The target was a DUF2591 domain-containing protein from Burkholderiaceae, with this sequence: MKVSELQGAQLDYWVGRAAGWHPTILGGRCMQGRETSHEWIEYEPWSPSTDWAIGGRVIERERISINLYGYGREWGAWTRGSCYETDAPDGTGATPLIAAMRAYVASKFGWKVES

The starting design was a 78-residue minibinder: GPPTIEVSEDLKLVIVDTPKLEIVIRFDYPDGADPDKSDGVTIRVYRLTPRPFTEEQRAEAPRYIVAGFEAHKAAAHQ

Folding the sequences together gives this model.
Amino acid sequence: MKVSELQGAQLDYWVGRAAGWHPTILGGRCMQGRETSHEWIEYEPWSPSTDWAIGGRVIERERISINLYGYGREWGAWTRGSCYETDAPDGTGATPLIAAMRAYVASKFGWKVES
Amino acid sequence: GPPTIEVSEDLKLVIVDTPKLEIVIRFDYPDGADPDKSDGVTIRVYRLTPRPFTEEQRAEAPRYIVAGFEAHKAAAHQ
């Protein structure tokens, strides 16, 4: 599957994989595990591509640049090693979070991930 | 071989048994939510023997959760 086509739970899943975590998709939602007592793992919905509280932490940690792109028709995102003034974006999308999360996934796995 | 998956008689727990690990999975819908509408299910995964998960087991746990969820749904429809 092309990274440029990832959206929703599939995009969220690959963001978690890019971060080194072990998410899963259940009931159409990306579920992220959290170890609370070292005796059990609690899984809950995790949506960096649609929730700024989640996705904003990814953007800040990974130093993702975001700007309007395509004459304001979409959003572009650039990861470390890219310059928004001179380089094509590493990811694009209809929202800043989608663009940023696609750019992050591409930075770890390239333009394509397993389907 | 493949993991053995068993749903408890009261349909509250799923036991996944492999040669290396026995896991108990609990699916909680605390407000009587409709699971088909994804009303905020909480999933807790325990080891039957109370020991911490290893990193390898954390990486494998998602496979057991998906398999366990499918077995749970199948048992609920019988």
């Amino acid at each position: 599957m092309k990274v440029s086509e990832l959206q929703g739970a599939q995009l969220d899943y690959w963001v978690g994989r890019a971060a080194g975590w072990h998410p899963t998709i259940l009931g159409g939602r990306c579920m992220q595990g959290r170890e609370t007592s070292h005796e059990w793992i609690e899984y809950e919905p995790w949506s960096p591509s649609t929730d700024w509280a989640i996705g904003g932490r990814v953007i800040e940690r990974e130093r993702i640049s975001i700007n309007l792109y395509g004459y304001g028709r979409e959003w572009g995102a650039w990861t470390r090693g890219s310059c928004y003034e001179t380089d094509a974006p590493d990811g694009t999308g209809a929202t800043p979070l989608i663009a940023a999360m696609r750019a992050y996934v591409a930075s770890k796995f390239g333009w394509k991930v397993e389907s | 071989g493949p993991p053995t998956i068993e749903v408890s008689e009261d349909l509250k727990l799923v036991i996944v048994d492999t040669p290396k690990l026995e896991i108990v999975i609990r699916f909680d819908y605390p407000d009587g939510a409709d699971p088909d509408k994804s009303d905020g299910v909480t999933i807790r995964v325990y080891r039957l023997t109370p020991r911490p998960f290893t990193e390898e087991q954390r990486a494998e746990a998602p496979r057991y959760i998906v398999a366990g969820f499918e077995a749970h749904k199948a048992a609920a429809h019988q």

In the starting model, the binder's fourth strand paired with a target strand, with backbone hydrogen bonds from binder Ile43 to target Tyr43 and from binder Val45 to target Ile41. The binder's helix lay across target His22, Thr24, Leu26 and Tyr43, and its Arg58 formed a salt bridge with target Glu35. All structures and binding effects described here, however plausible, were predicted rather than measured.

The first mutant, Arg44Val on the binder's pairing strand, was predicted to bind more tightly. The arginine had rested against target Trp40 and formed a salt bridge with Glu42, whereas the valine only grazed target Ile41 and Glu42. Elsewhere, binder Phe53 gained contact with target Glu39, and binder Ile65 with target Thr24. Valine branches close to the backbone and suits strands, so it may have steadied the pairing enough to outweigh the lost salt bridge. This mutant became the running best.

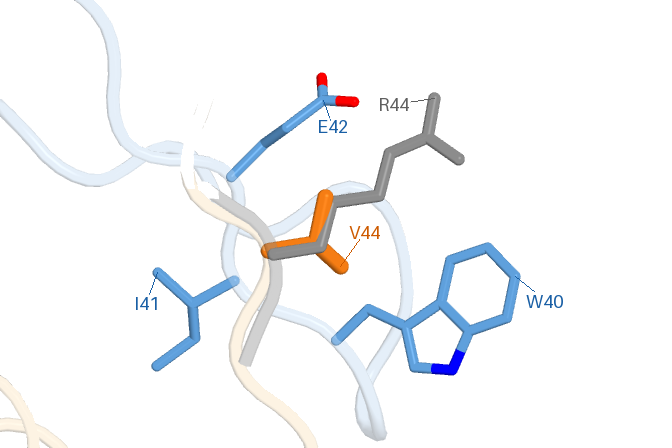
Arg44Val beside target Trp40, Ile41 and Glu42, with the old side chain in gray, the new one in orange and target residues in blue. These views use one predicted model apiece and draw its polar contacts as dashes; the description keeps to bonds found in a majority of the models.

Adding Arg47Lys on the same strand and Phe69Tyr in the helix was predicted to improve binding. Lys47 settled against target Glu39, which the arginine had scarcely reached, while Tyr69 kept an aromatic ring on target Leu26. Binder Ile65 also gained contact with that leucine, although binder Pro52 and Pro62 lost some packing. Neither substitution could be credited alone, and both were carried forward.

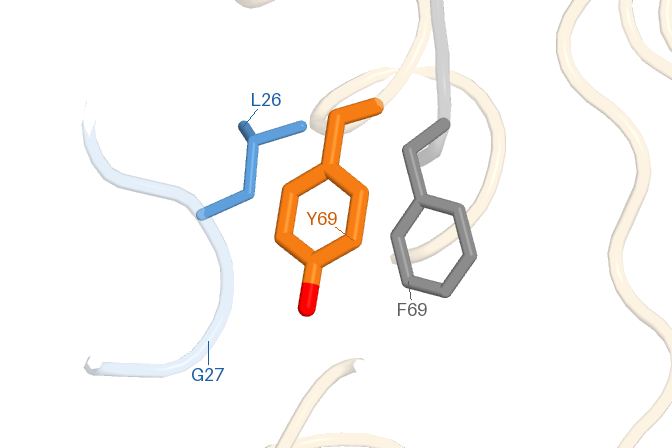
Phe69Tyr with target Leu26 and Gly27.

The next mutant combined the reversion Val44Arg with Ile65Leu in the helix, and it underperformed badly in silico. In the running best, binder Val44 now lay against target Trp40, as did the restored arginine. Leu65, like the isoleucine, touched target Leu26 and Tyr43, while binder Arg58 lost its packing against target Glu35. These similar contacts hardly explained so large a drop, though its direction agreed with the earlier preference for valine.

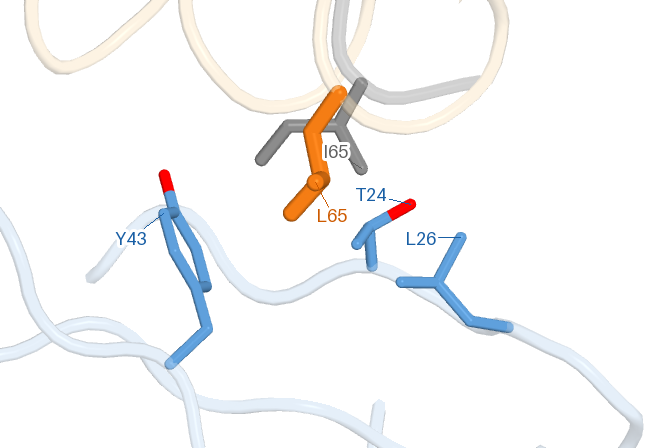
Ile65Leu among target Thr24, Leu26 and Tyr43.

Ser38Asp, in the binder loop before the pairing strand, was predicted to diminish binding sharply. The serine had hydrogen-bonded to the backbone of target Leu26, but the aspartate only brushed target Gly27 and Arg29, forming no salt bridge. Binder Val66 replaced Ile65 against target Leu26. A carboxylate is costly to strip of water, and it may have been poorly suited to a spot beside that hydrophobic residue.

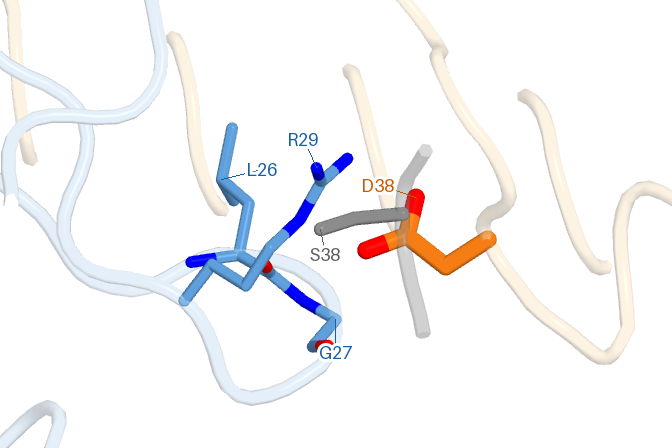
Ser38Asp near target Leu26, Gly27 and Arg29.

Two strand substitutions, Ile43Tyr and Tyr46Val, were together strongly disfavored by the calculation. Binder Ile43 had touched target Leu26 and Tyr43, but the tyrosine replacing it made only glancing contacts. The strand pairing also slipped by one residue: the backbone hydrogen bonds to target Tyr43 and Ile41 passed from binder positions 43 and 45 to 44 and 46. The new side chains apparently fitted the original alignment poorly, though their roles could not be separated.

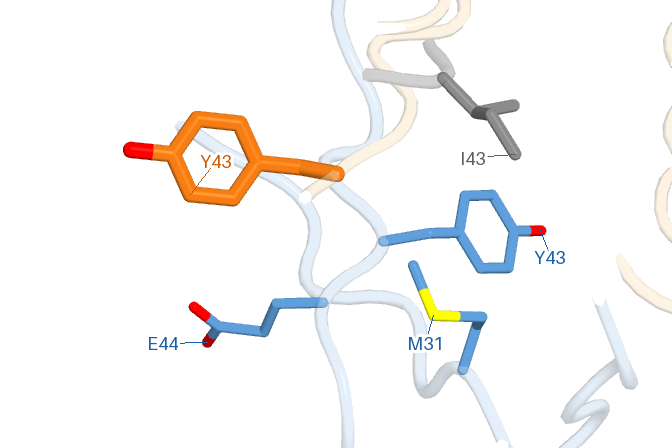
Ile43Tyr with target Met31, Tyr43 and Glu44, the old binder laid onto the new pose.

With Lys37Val in the loop and Ile65Glu in the helix, the binder was predicted to bind far more weakly. It could not be placed reliably on the target, so only the old contacts offered a clue. Binder Lys37 had been peripheral, whereas Ile65 had covered target Leu26 and Tyr43. Putting a charge on that hydrophobic patch seemed the likelier cause.

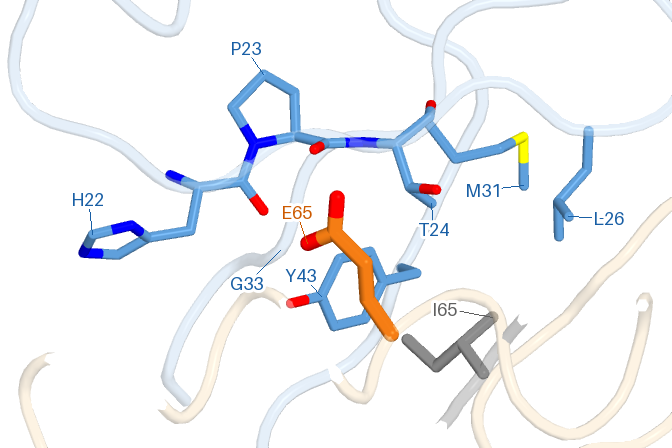
Ile65Glu laid onto the earlier design's pose, near target Thr24, Leu26 and Tyr43.

Pairing Ser38Asn in the loop with Pro62Met in the helix was predicted to impair binding severely. Asn38 kept the hydrogen bond to the backbone of target Leu26 and added contacts with target Gly27 and Arg29. Met62 lay on target Thr24 and Tyr43, whereas the proline had touched His22. Binder Ala59 also left target His22, and binder Arg58 lost packing against target Glu35. The helix may have shifted at a cost that the extra loop contacts could not repay.

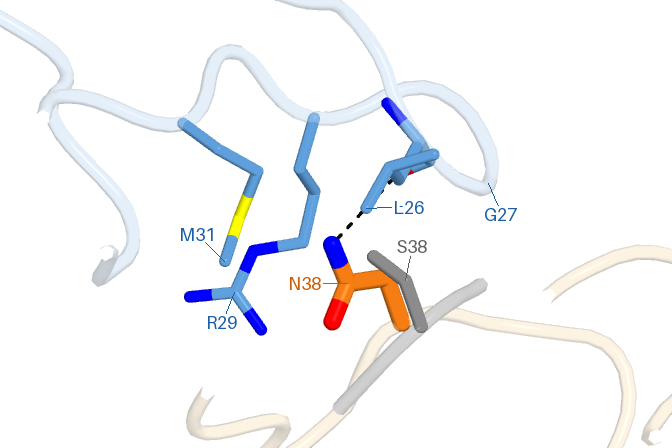
Ser38Asn with target Leu26, Gly27, Arg29 and Met31.

Asp39Leu in the loop, together with Ala61Gln in the helix, greatly underperformed the running best in silico. No trustworthy bound arrangement emerged. Binder Asp39 had formed a salt bridge with target Arg29, which leucine cannot do, while Ala61 had hardly reached target Tyr43. Loss of the charge pair was a plausible cause, although the glutamine could have contributed.

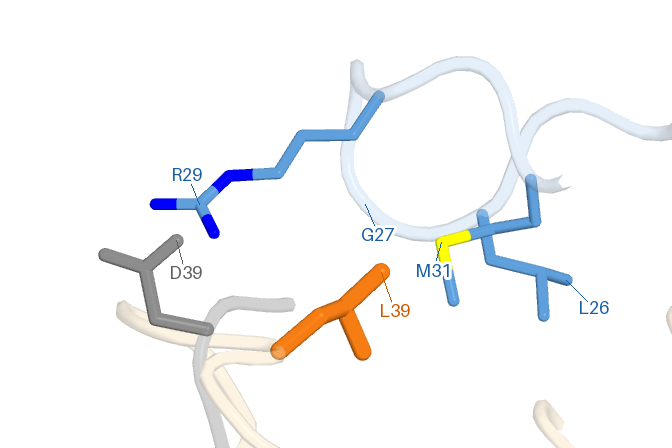
Asp39Leu near target Leu26, Gly27, Arg29 and Met31.

The loop substitution Asp36Ser came with Ile65Asn in the helix, and the calculation heavily disfavored the pair. The binder's placement was again uncertain. Its Asp36 had only skirted target Gly27 and Gly28, so suspicion fell on position 65. Asparagine is neutral, which suggested that even an uncharged polar group was a poor partner for target Leu26 and Tyr43.

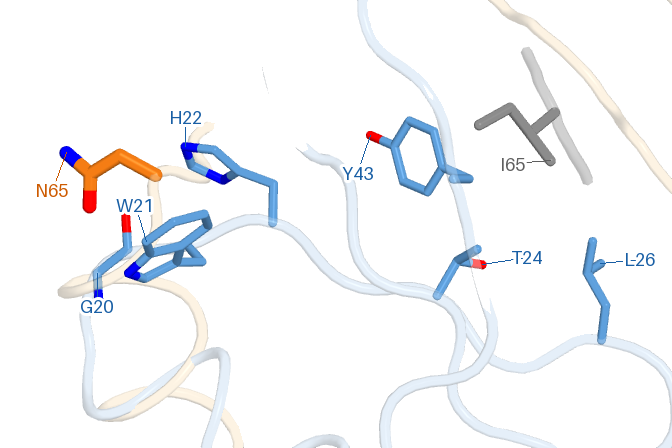
Ile65Asn laid onto the earlier design's pose, with target His22, Thr24, Leu26 and Tyr43.

On its own, Ile43Asn in the pairing strand was predicted to weaken binding greatly, and it yielded no dependable model of the complex. The isoleucine had combined backbone pairing with side-chain packing against target Leu26 and Tyr43. Asparagine has the same backbone groups but is polar and a poorer strand former, so the side chain probably helped hold the pairing in place.

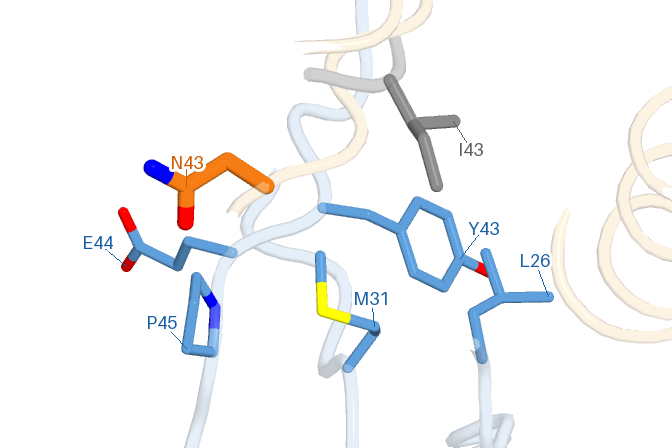
Ile43Asn laid onto the earlier design's pose, beside target Leu26, Met31 and Tyr43.

A mutant altered in two loops, by Asp36Tyr and Phe53Trp, was predicted to bind much more weakly. Binder Phe53 had nestled against target Glu39, Trp40 and Ile41, and the larger tryptophan retained only Ile41. Tyr36 found no lasting contact. Binder Lys47 gained a salt bridge with target Glu35, but the one between binder Asp39 and target Arg29 disappeared. Either bulky ring could have disturbed the fit.

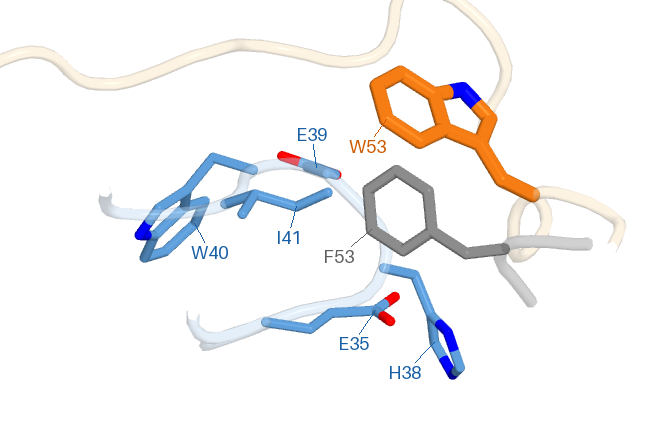
Phe53Trp among target Glu35, Glu39, Trp40 and Ile41.

Arg58Tyr, in the helix, was predicted to diminish binding substantially. The tyrosine touched target His22 and Ile41 and hydrogen-bonded to the backbone of Gly33, but the salt bridge with target Glu35 was gone. Packing was also lost between binder Ile43 and target Tyr43, and between binder Ile65 and target Leu26. The ring's new contacts seemed a poor exchange for a positive charge beside the glutamate.

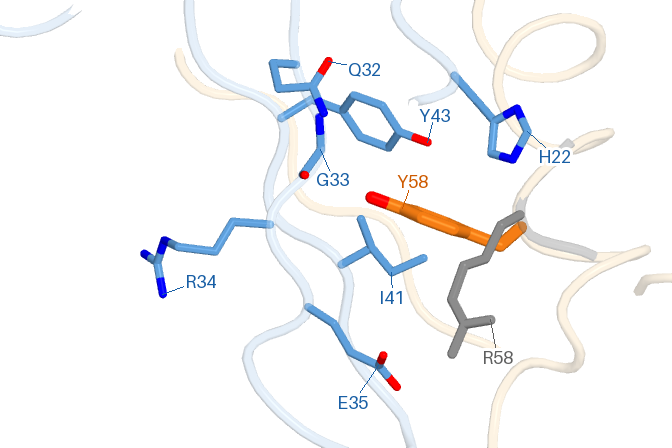
Arg58Tyr with target His22, Gly33, Glu35 and Ile41.

Combining Lys37His in the loop with Arg58Val gave a mutant that underperformed by a wide margin in silico. His37 made no consistent contact, and Val58 leaned on target Ile41 with no bridge to Glu35. Binder Ile43 and Ile65 lost the same packing as in the preceding mutant. This shared pattern suggested that the arginine helped seat the wider interface.

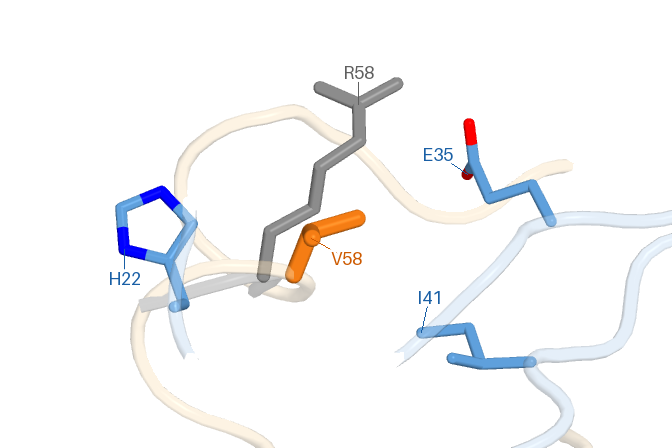
Arg58Val near target His22, Glu35 and Ile41.

Asp39Lys in the loop and Tyr46Phe on the strand were together predicted to impair binding markedly. Phe46 lay against target Trp40 just as the tyrosine had. Lys39 made a backbone hydrogen bond to target Arg29, but it replaced the salt bridge with neighboring positive charges. The reversal was the more probable cause, in keeping with the earlier mutant that lacked binder Asp39.

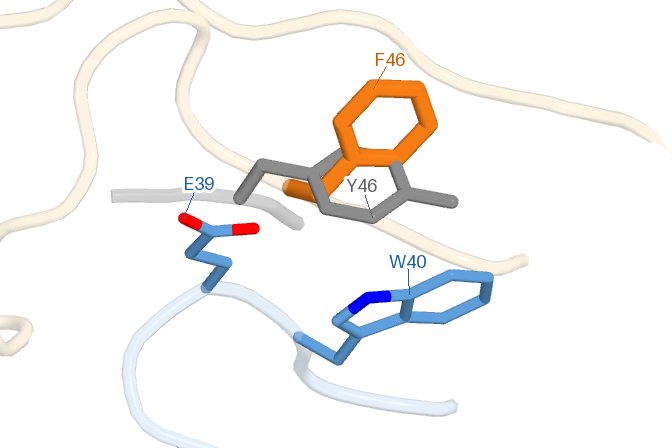
Tyr46Phe beside target Glu39 and Trp40.

Ile15Thr on the binder's second strand, combined with Ser38Val in the loop, was predicted to boost binding. Val38 gave up the serine's hydrogen bond and instead fitted against target Leu26, Arg29 and Met31, so that bond was evidently dispensable. Binder Phe53 gained packing against target Glu35, while binder Arg58 lost its own but kept the salt bridge, and binder Tyr46 left target Trp40. Binder position 15 had no steady target contact before or after. The valine's nonpolar packing was thus the likelier explanation, though an indirect effect of the threonine remained possible. Both substitutions entered the running best.

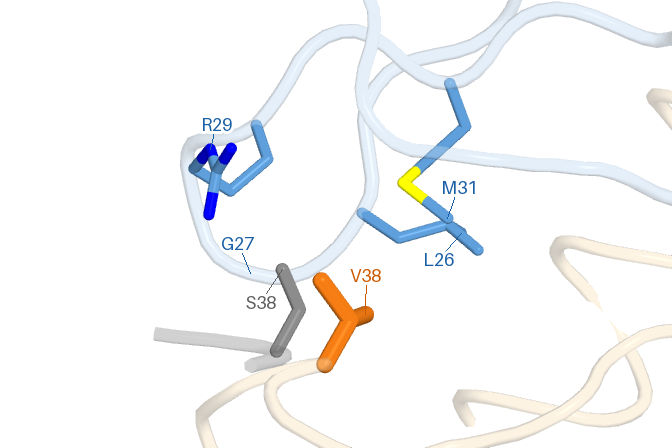
Ser38Val with target Leu26, Gly27, Arg29 and Met31.

On that background, the loop substitutions Asp36Tyr and Phe53Ala were strongly disfavored by the calculation, which found no convincing placement for the binder. Its Phe53 had rested on target Glu35, Trp40 and Ile41, a surface that alanine's methyl group could hardly cover. However, both substitutions at position 53 came with Asp36Tyr, so the tyrosine could have been responsible in either case.

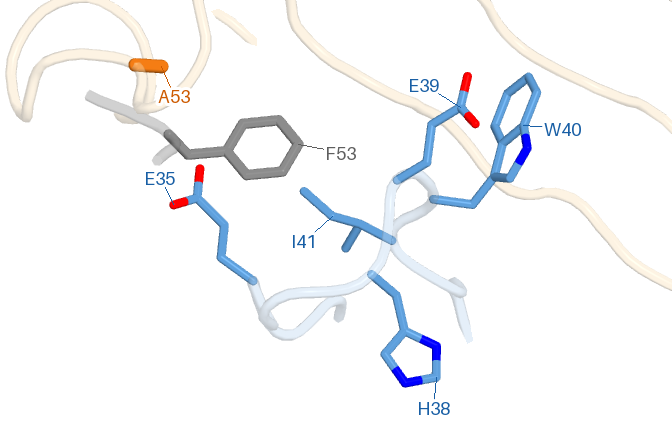
Phe53Ala among target Glu35, Glu39, Trp40 and Ile41.

The best design overall carried Ile15Thr, Ser38Val, Arg44Val, Arg47Lys and Phe69Tyr. It was predicted to bind far more tightly than the starting design, and its interface was modelled with confidence.

Its sequence was: GPPTIEVSEDLKLVTVDTPKLEIVIRFDYPDGADPDKVDGVTIVVYKLTPRPFTEEQRAEAPRYIVAGYEAHKAAAHQ

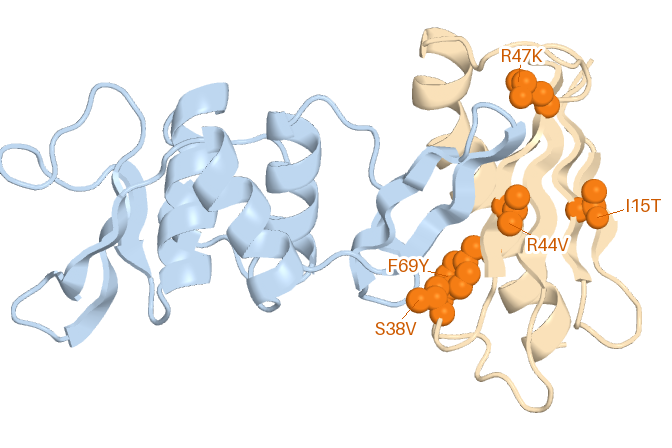
The final complex, with the target in pale blue, the binder in pale orange and the side chains that differ from the start as orange spheres.

Against this target, the predictions favored a binder strand paired through Ile43 and Val45 with target Tyr43 and Ile41, with valine rather than arginine at binder position 44. Around target Leu26 and Tyr43, they favored branched hydrophobic side chains at binder positions 38, 43 and 65, alongside a ring at 69. On the flanks they favored complementary charges, with binder Asp39 facing target Arg29 and binder Arg58 facing target Glu35. The best design also kept its Phe53 against target Trp40 and Ile41, its Lys47 hydrogen-bonded to the target backbone, and its Glu55, Ala59 and Pro62 around target His22, though none of these was tested alone.

The calculation disfavored mutants that put polar or charged residues at binder positions 38, 43 or 65 in place of those already there, removed either salt bridge, or shifted the strand pairing. Larger side chains and extra local contacts brought no predicted gain when the strand pairing, the helix packing or a charge pair was disturbed along with them.